# A nanobody on the helices and loop of a winged helix-turn-helix regulator

The target was a winged helix-turn-helix transcriptional regulator from Pseudomonadota, possibly one domain of a larger protein. The site was mostly helical, with an adjoining loop and strand.

Target sequence: MSDSKICEYLDDIRTINVFDQQCAGHMLINHIADKWTLLVIFSLCQGVKRHSQIMAQIQGISPKMLTQTLRKLEAAGLVSREAFAEVPPRVEYRLTEIGESLASPLASLCSWAEDNYSTIKAMWDSHVPAENVA

Starting nanobody: QVQLVESGGGLVQAEGSLRLSCLVSGDVFRYASMGWYRQAPGKQREFVARIYILGGTEYADSVRGRFTISKDNSKKTLYLQMGSLQPEDTAVYYCRLISIRVYWGQGTQVTVSS

Co-folded model of the target and the binder:
């Protein structure tokens, strides 16, 4: 019983293949499952932006990290870059059609996080008294 | 079964106004980007306006200042308010929704007479 048949069945279901490193779902997660990538996608969910506008919205991102993230997203076809002939040149970034289709399920995940994070944080901030351990 | 149904088209005099509506069936409306496109006879379909998932808007230069895109989440409806209409705005107008998939409506005819 080869693992390749298991991967084929999981592709038909489409919700399970994230555990097979050779399946498209797993490979996509490897490319987008980092903080800066997700935040840039979410910033562009608000519309077309210049580099400085994205950087102003994402606290803690360096200009180098933002440029690298935008290059990665552009290379993956999720973001497009457009340069306008102005003085100085104006460069804008936007989600591509595929990028917008990815951003839709990510927005649902963000909504879940907003609904649940205060509860999770409150539980994190509580603690077990030390004498139960000691 | 996602469906996009445009309405509100028709014949209008130059300088007139119309409001197009796009009613979305199915549970895809809230976290989708949406837009309006148009196609005049013999021309390619062209971008008119879009509203991004988090509410930012974008307009084609030819309609900026005259058209306004908006949506009402409770009614699952996308709108295009068209003002100062000109004969060059005559086209079939299509609603587009992008969620996990891209969906298009069947279109509604807008005819602007001089």

Residues are numbered sequentially along each chain, not by an antibody scheme. All structures and binding effects here were computed, and none were measured.

In the starting model, the binder's CDR2 loop formed backbone hydrogen bonds with target C45 and Q46, while CDR1 and CDR3 lay along the helix spanning target E97 to S111. Salt bridges joined binder R50, E58 and R96 to target E100, R94 and E97, respectively. Each round swapped binder residues in the parent, the best design so far.

## CDR2 at the end of a target helix

Round 1 combined Y52→Q and I53→H and was predicted to destabilize the complex severely. In the parent, Y52 rested on target Q46 and G47, and I53 on target C45, A103 and S104. The variant could not be placed reliably. Smaller or more polar side chains may have covered this patch poorly, but the effects of the swaps could not be separated.

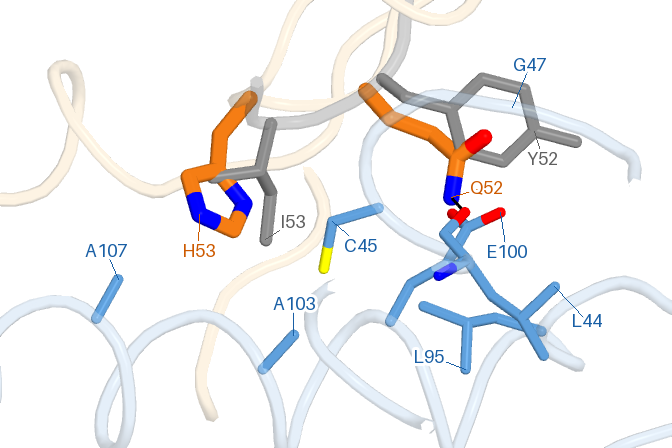
Y52→Q and I53→H near target C45, G47, E100 and A103, with old side chains gray, new ones orange and target residues blue. Throughout, dashed lines are the polar contacts of just the one model drawn; the text follows the consensus of the predictions, so the two can differ.

Round 2, Y52→P with L54→I, was also predicted to be very harmful. L54 had lain against target C45 and Q46 and made a backbone hydrogen bond with C45. No dependable binding geometry emerged. Proline and β-branched isoleucine both restrict the backbone, which might have disturbed this loop. The parent was kept.

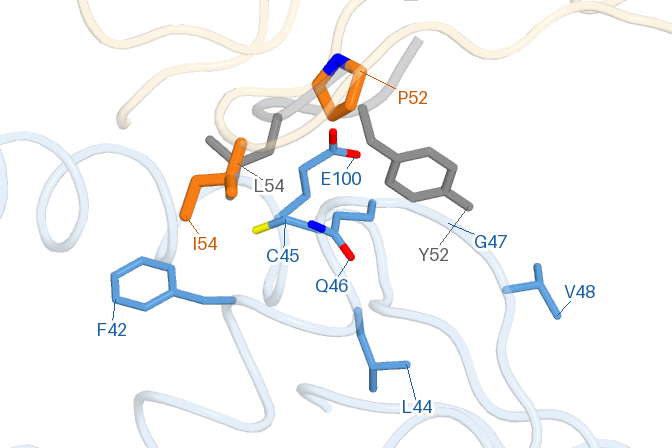
Y52→P and L54→I near target C45, Q46 and G47.

## CDR3 and CDR1 along the helix

In round 3, I100→Y was predicted to be harmless but no improvement, and was not retained. The isoleucine had leaned on target P105, whereas the tyrosine only grazed target S101 and S104. That nonpolar contact apparently contributed little.

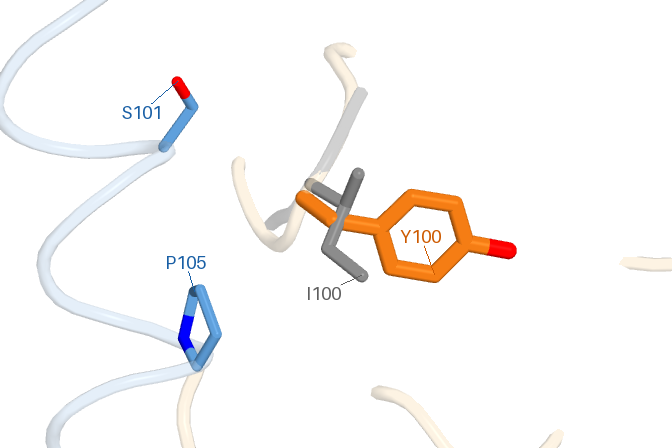
I100→Y beside target S101 and P105.

R30→E, in round 4, left predicted binding about the same. Neither side chain kept a lasting contact with the target, which probably explained why reversing the charge mattered so little. R30 stayed.

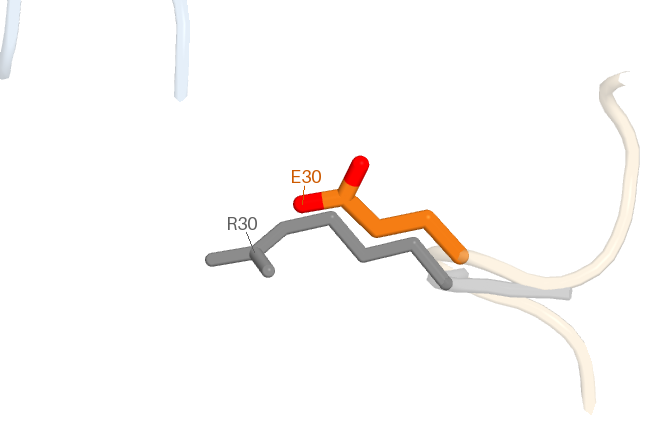
R30→E, with no target residue close enough to be drawn.

## Position 52 and the target loop

The round 5 variant, with Y52→F and I98→Y, was predicted to bind far more weakly. Binder I98 had nestled against target E97, E100 and S101, and the variant lacked a credible docked arrangement. A ring may have crowded that spot, though a cost from losing the hydroxyl of Y52 could not be excluded.

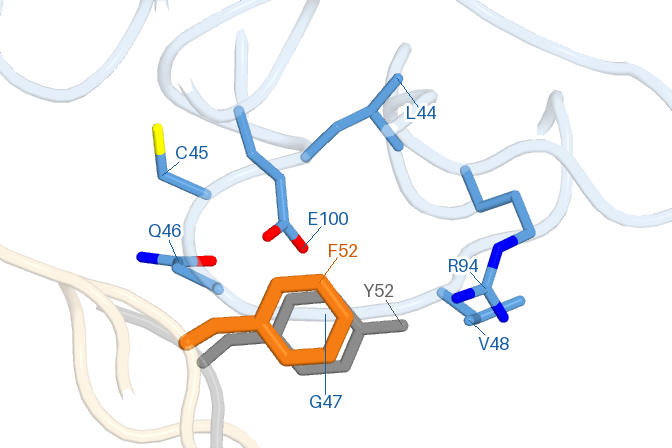
Y52→F near target Q46, G47 and E100.

Round 6 made Y52→W alone, which was predicted to stabilize the complex. Tryptophan kept the tyrosine's contacts with target Q46 and G47 and added V48, R94 and E100. Its broader ring system seemed to span the loop, strand and helix, covering surface that tyrosine had not reached. This design became the parent.

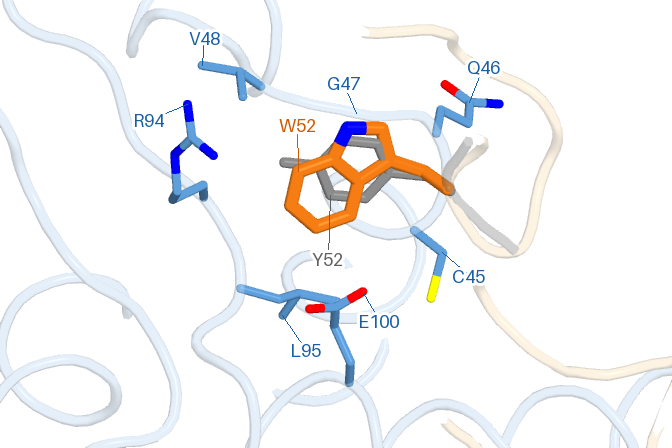
Y52→W among target Q46, G47, V48, R94 and E100.

## Around the interface hydrogen bonds

Round 7 paired S33→R with L54→V, and much weaker binding was predicted. Binder S33 had hydrogen-bonded to target E100, and L54 had covered target C45 and Q46. Arginine can pair with glutamate, but it may have been too long for a space occupied by serine. With no trustworthy model of the complex, the valine remained suspect too.

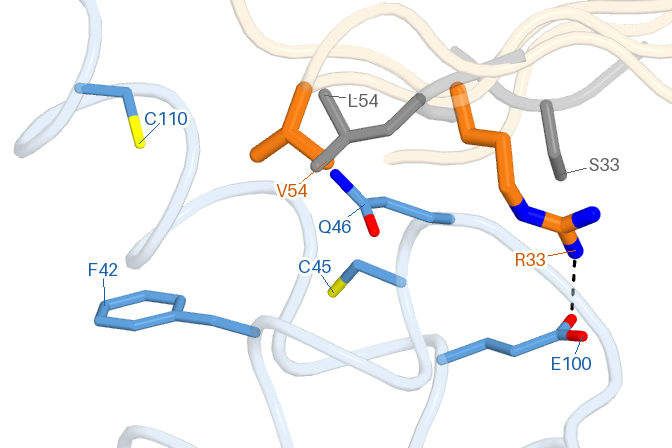
S33→R and L54→V near target C45, Q46 and E100.

G56→R and I100→V, in round 8, were together predicted to be harmful. R56 touched target Q46 but lacked the glycine's backbone hydrogen bond to it, and V100 merely brushed target S101, S104 and P105. Binder W52 lost target V48, and binder R30 lost a hydrogen bond to target S111 present in this parent. Since position 100 had tolerated tyrosine, the loss of glycine's backbone freedom was the likelier cause. Neither swap was kept.

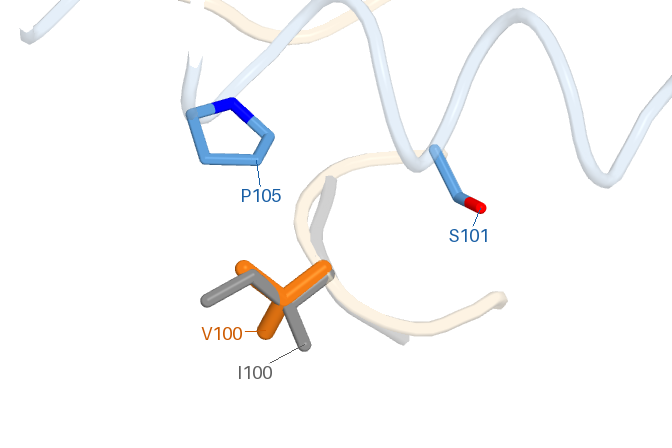
I100→V beside target S101 and P105.

## Positions 31, 50 and 54

With Y31→F and R50→K, the round 9 design was predicted to bind more tightly. F31 gave up the side-chain hydrogen bond to target S111 but kept the backbone bond to S104 and the packing on A107, S108 and S111. Like the arginine, K50 paired with target E100 while lying near the positive target R94. Binder W52 lost target V48, and binder I53 lost target S104, so the contacts did not explain the gain. Both swaps were carried forward.

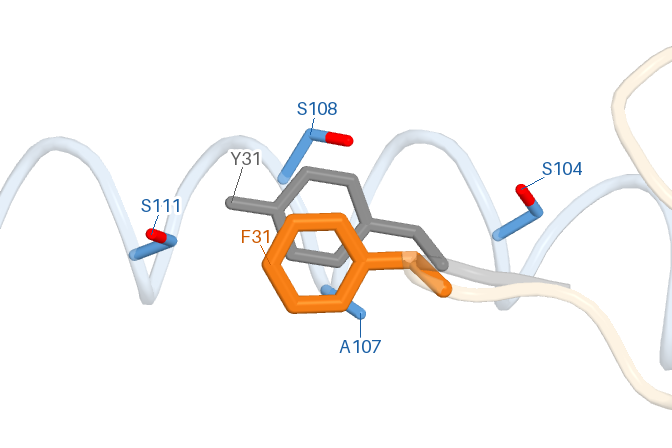
Y31→F against target S104, A107, S108 and S111.

Round 10 introduced L54→W, which was predicted to be neutral. The ring preserved the contacts with target C45 and Q46 and reached F42 and A107, while binder W52 regained target V48. There was evidently room for a large aromatic, but more contact brought no clear benefit, and the parent stood.

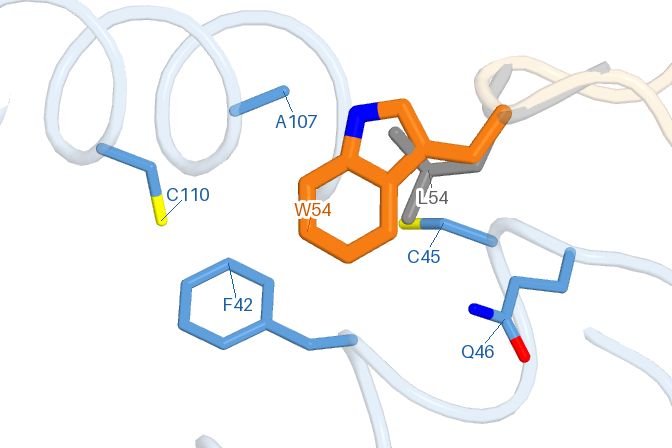
L54→W among target F42, C45, Q46 and A107.

In round 11, F31→Y with L54→V was predicted to destabilize the complex. Y31 restored its hydrogen bond to target S111, but binder R30 lost its own bond to that serine. V54 touched the same target residues as leucine, C45 and Q46, perhaps less snugly. Either swap could have been responsible, and both were dropped.

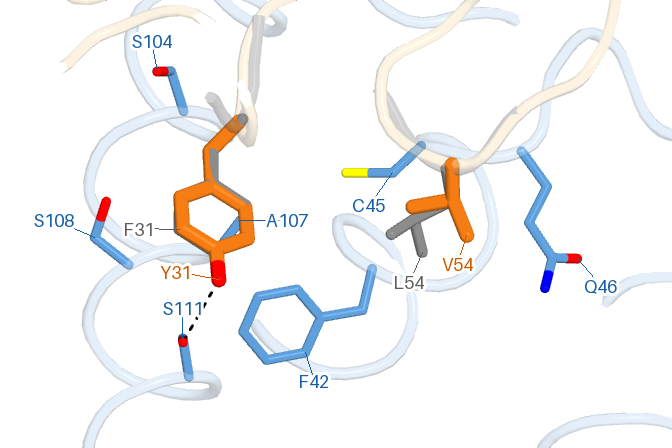
F31→Y and L54→V near target C45, Q46, A107 and S111.

Round 12 brought L54→Y and V102→Y, a pair predicted to be helpful. Y54 extended the leucine's reach to target F42 and A107 and kept the backbone bond to C45. Where V102 had scarcely met target E97, Y102 lay against both E97 and S101. Tryptophan had made similar contacts at 54 without benefit, which hinted at a contribution from Y102, although neither tyrosine was tested alone. Both entered the parent.

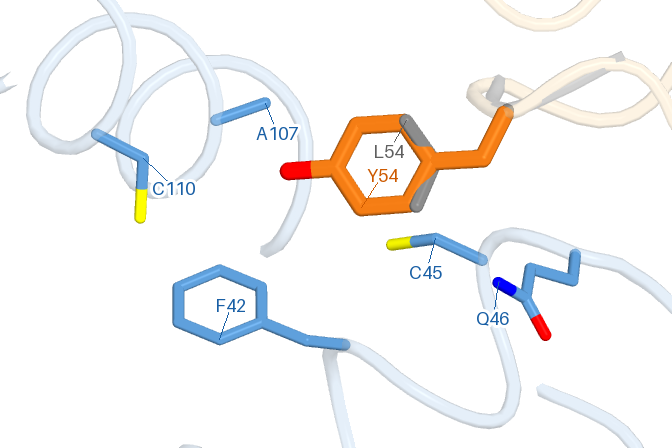
L54→Y among target F42, C45, Q46 and A107.

## CDR3 and target E97

R96→V, in round 13, was predicted to be very harmful. The salt bridge to target E97 vanished, and valine made no stable contact in its place. Binder I98 also lost target E97 and S101, binder Y102 lost S101, and binder K50 came near the like-charged target R94. The arginine thus appeared both to supply charge pairing and to hold CDR3 against the helix.

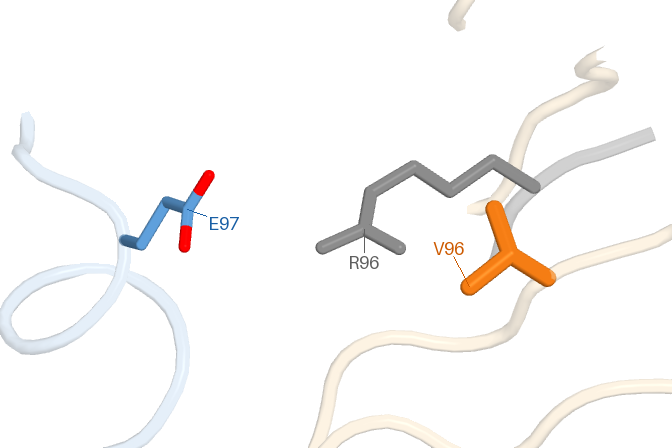
R96→V near target E97.

Round 14 combined Y54→I and R96→F and was predicted to destabilize the complex greatly. I54 retained target C45 and Q46 but no longer reached F42 or A107. F96 had no lasting target contact, binder Y102 lost target S101, and binder K50 again approached target R94. Given round 13, the missing salt bridge could have accounted for much of the decline.

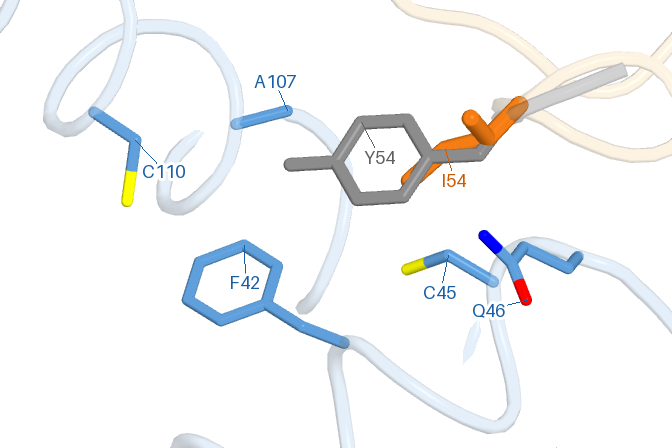
Y54→I near target F42, C45, Q46 and A107.

For S99→V with Y102→K, in round 15, far weaker binding was predicted. Valine could not reproduce the serine's hydrogen bond to target S104 and only skimmed S101. K102 exchanged the ring's packing for a salt bridge to target E97. Binder I98 lost target E97 and S101, binder I100 lost target P105, and binder K50 neared target R94. The new charge pair apparently could not offset a loosened CDR3, and the parent was retained.

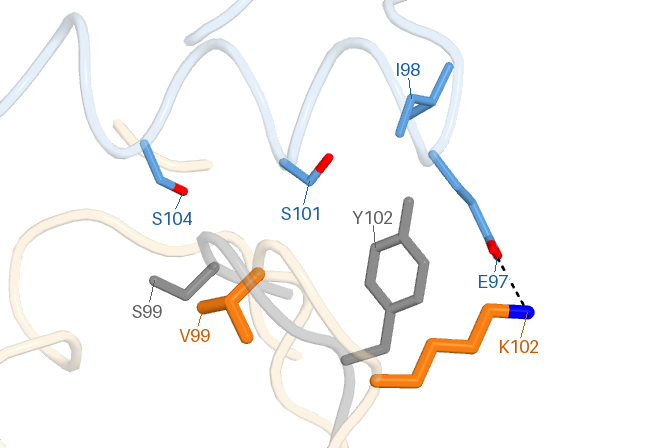
S99→V and Y102→K near target E97, S101 and S104.

## What the site asks of a binder

The best design came from round 12 and carried Y31→F, R50→K, Y52→W, L54→Y and V102→Y. It was predicted to bind far more tightly than the start, with moderate confidence in the modelled interface.

Best design: QVQLVESGGGLVQAEGSLRLSCLVSGDVFRFASMGWYRQAPGKQREFVAKIWIYGGTEYADSVRGRFTISKDNSKKTLYLQMGSLQPEDTAVYYCRLISIRYYWGQGTQVTVSS

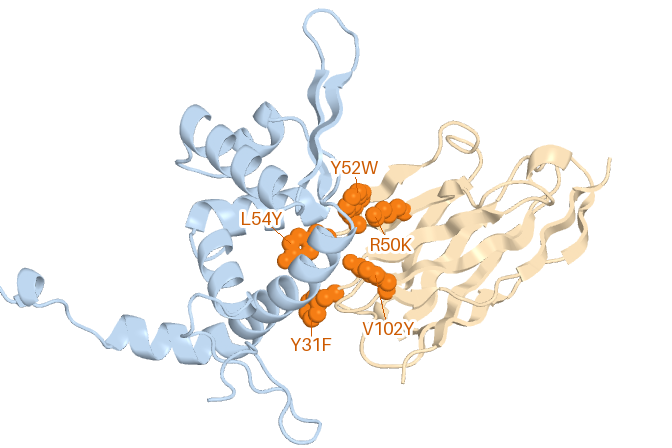
The whole final complex, with the target pale blue, the binder pale orange and side chains that differ from the start as orange spheres.

The predictions favored aromatic coverage around a preserved polar framework. The clearest support was for tryptophan at binder 52, across target Q46 to V48, R94 and E100, and for arginine at binder 96, paired with target E97. Binder F31 over target A107 to S111, K50 beside target E100, Y54 near target F42 and Y102 on target E97 and S101 were favored only within paired swaps.

The best model also kept CDR2's backbone bonds to target C45 and Q46 through binder I53, Y54 and G56, small hydrogen-bonding serines at binder 33 and 99, binder I98 on the helix, and binder E58 against target R94. Binder positions 30 and 100 each tolerated a substitution.

The predictions argued most directly against a nonpolar residue at binder 96. Less certainly, because these swaps came in pairs, they disfavored smaller residues at 52, histidine at 53, β-branched side chains at 54 or 99, bulky ones at 33, 56 or 98, and lysine in place of the ring at 102.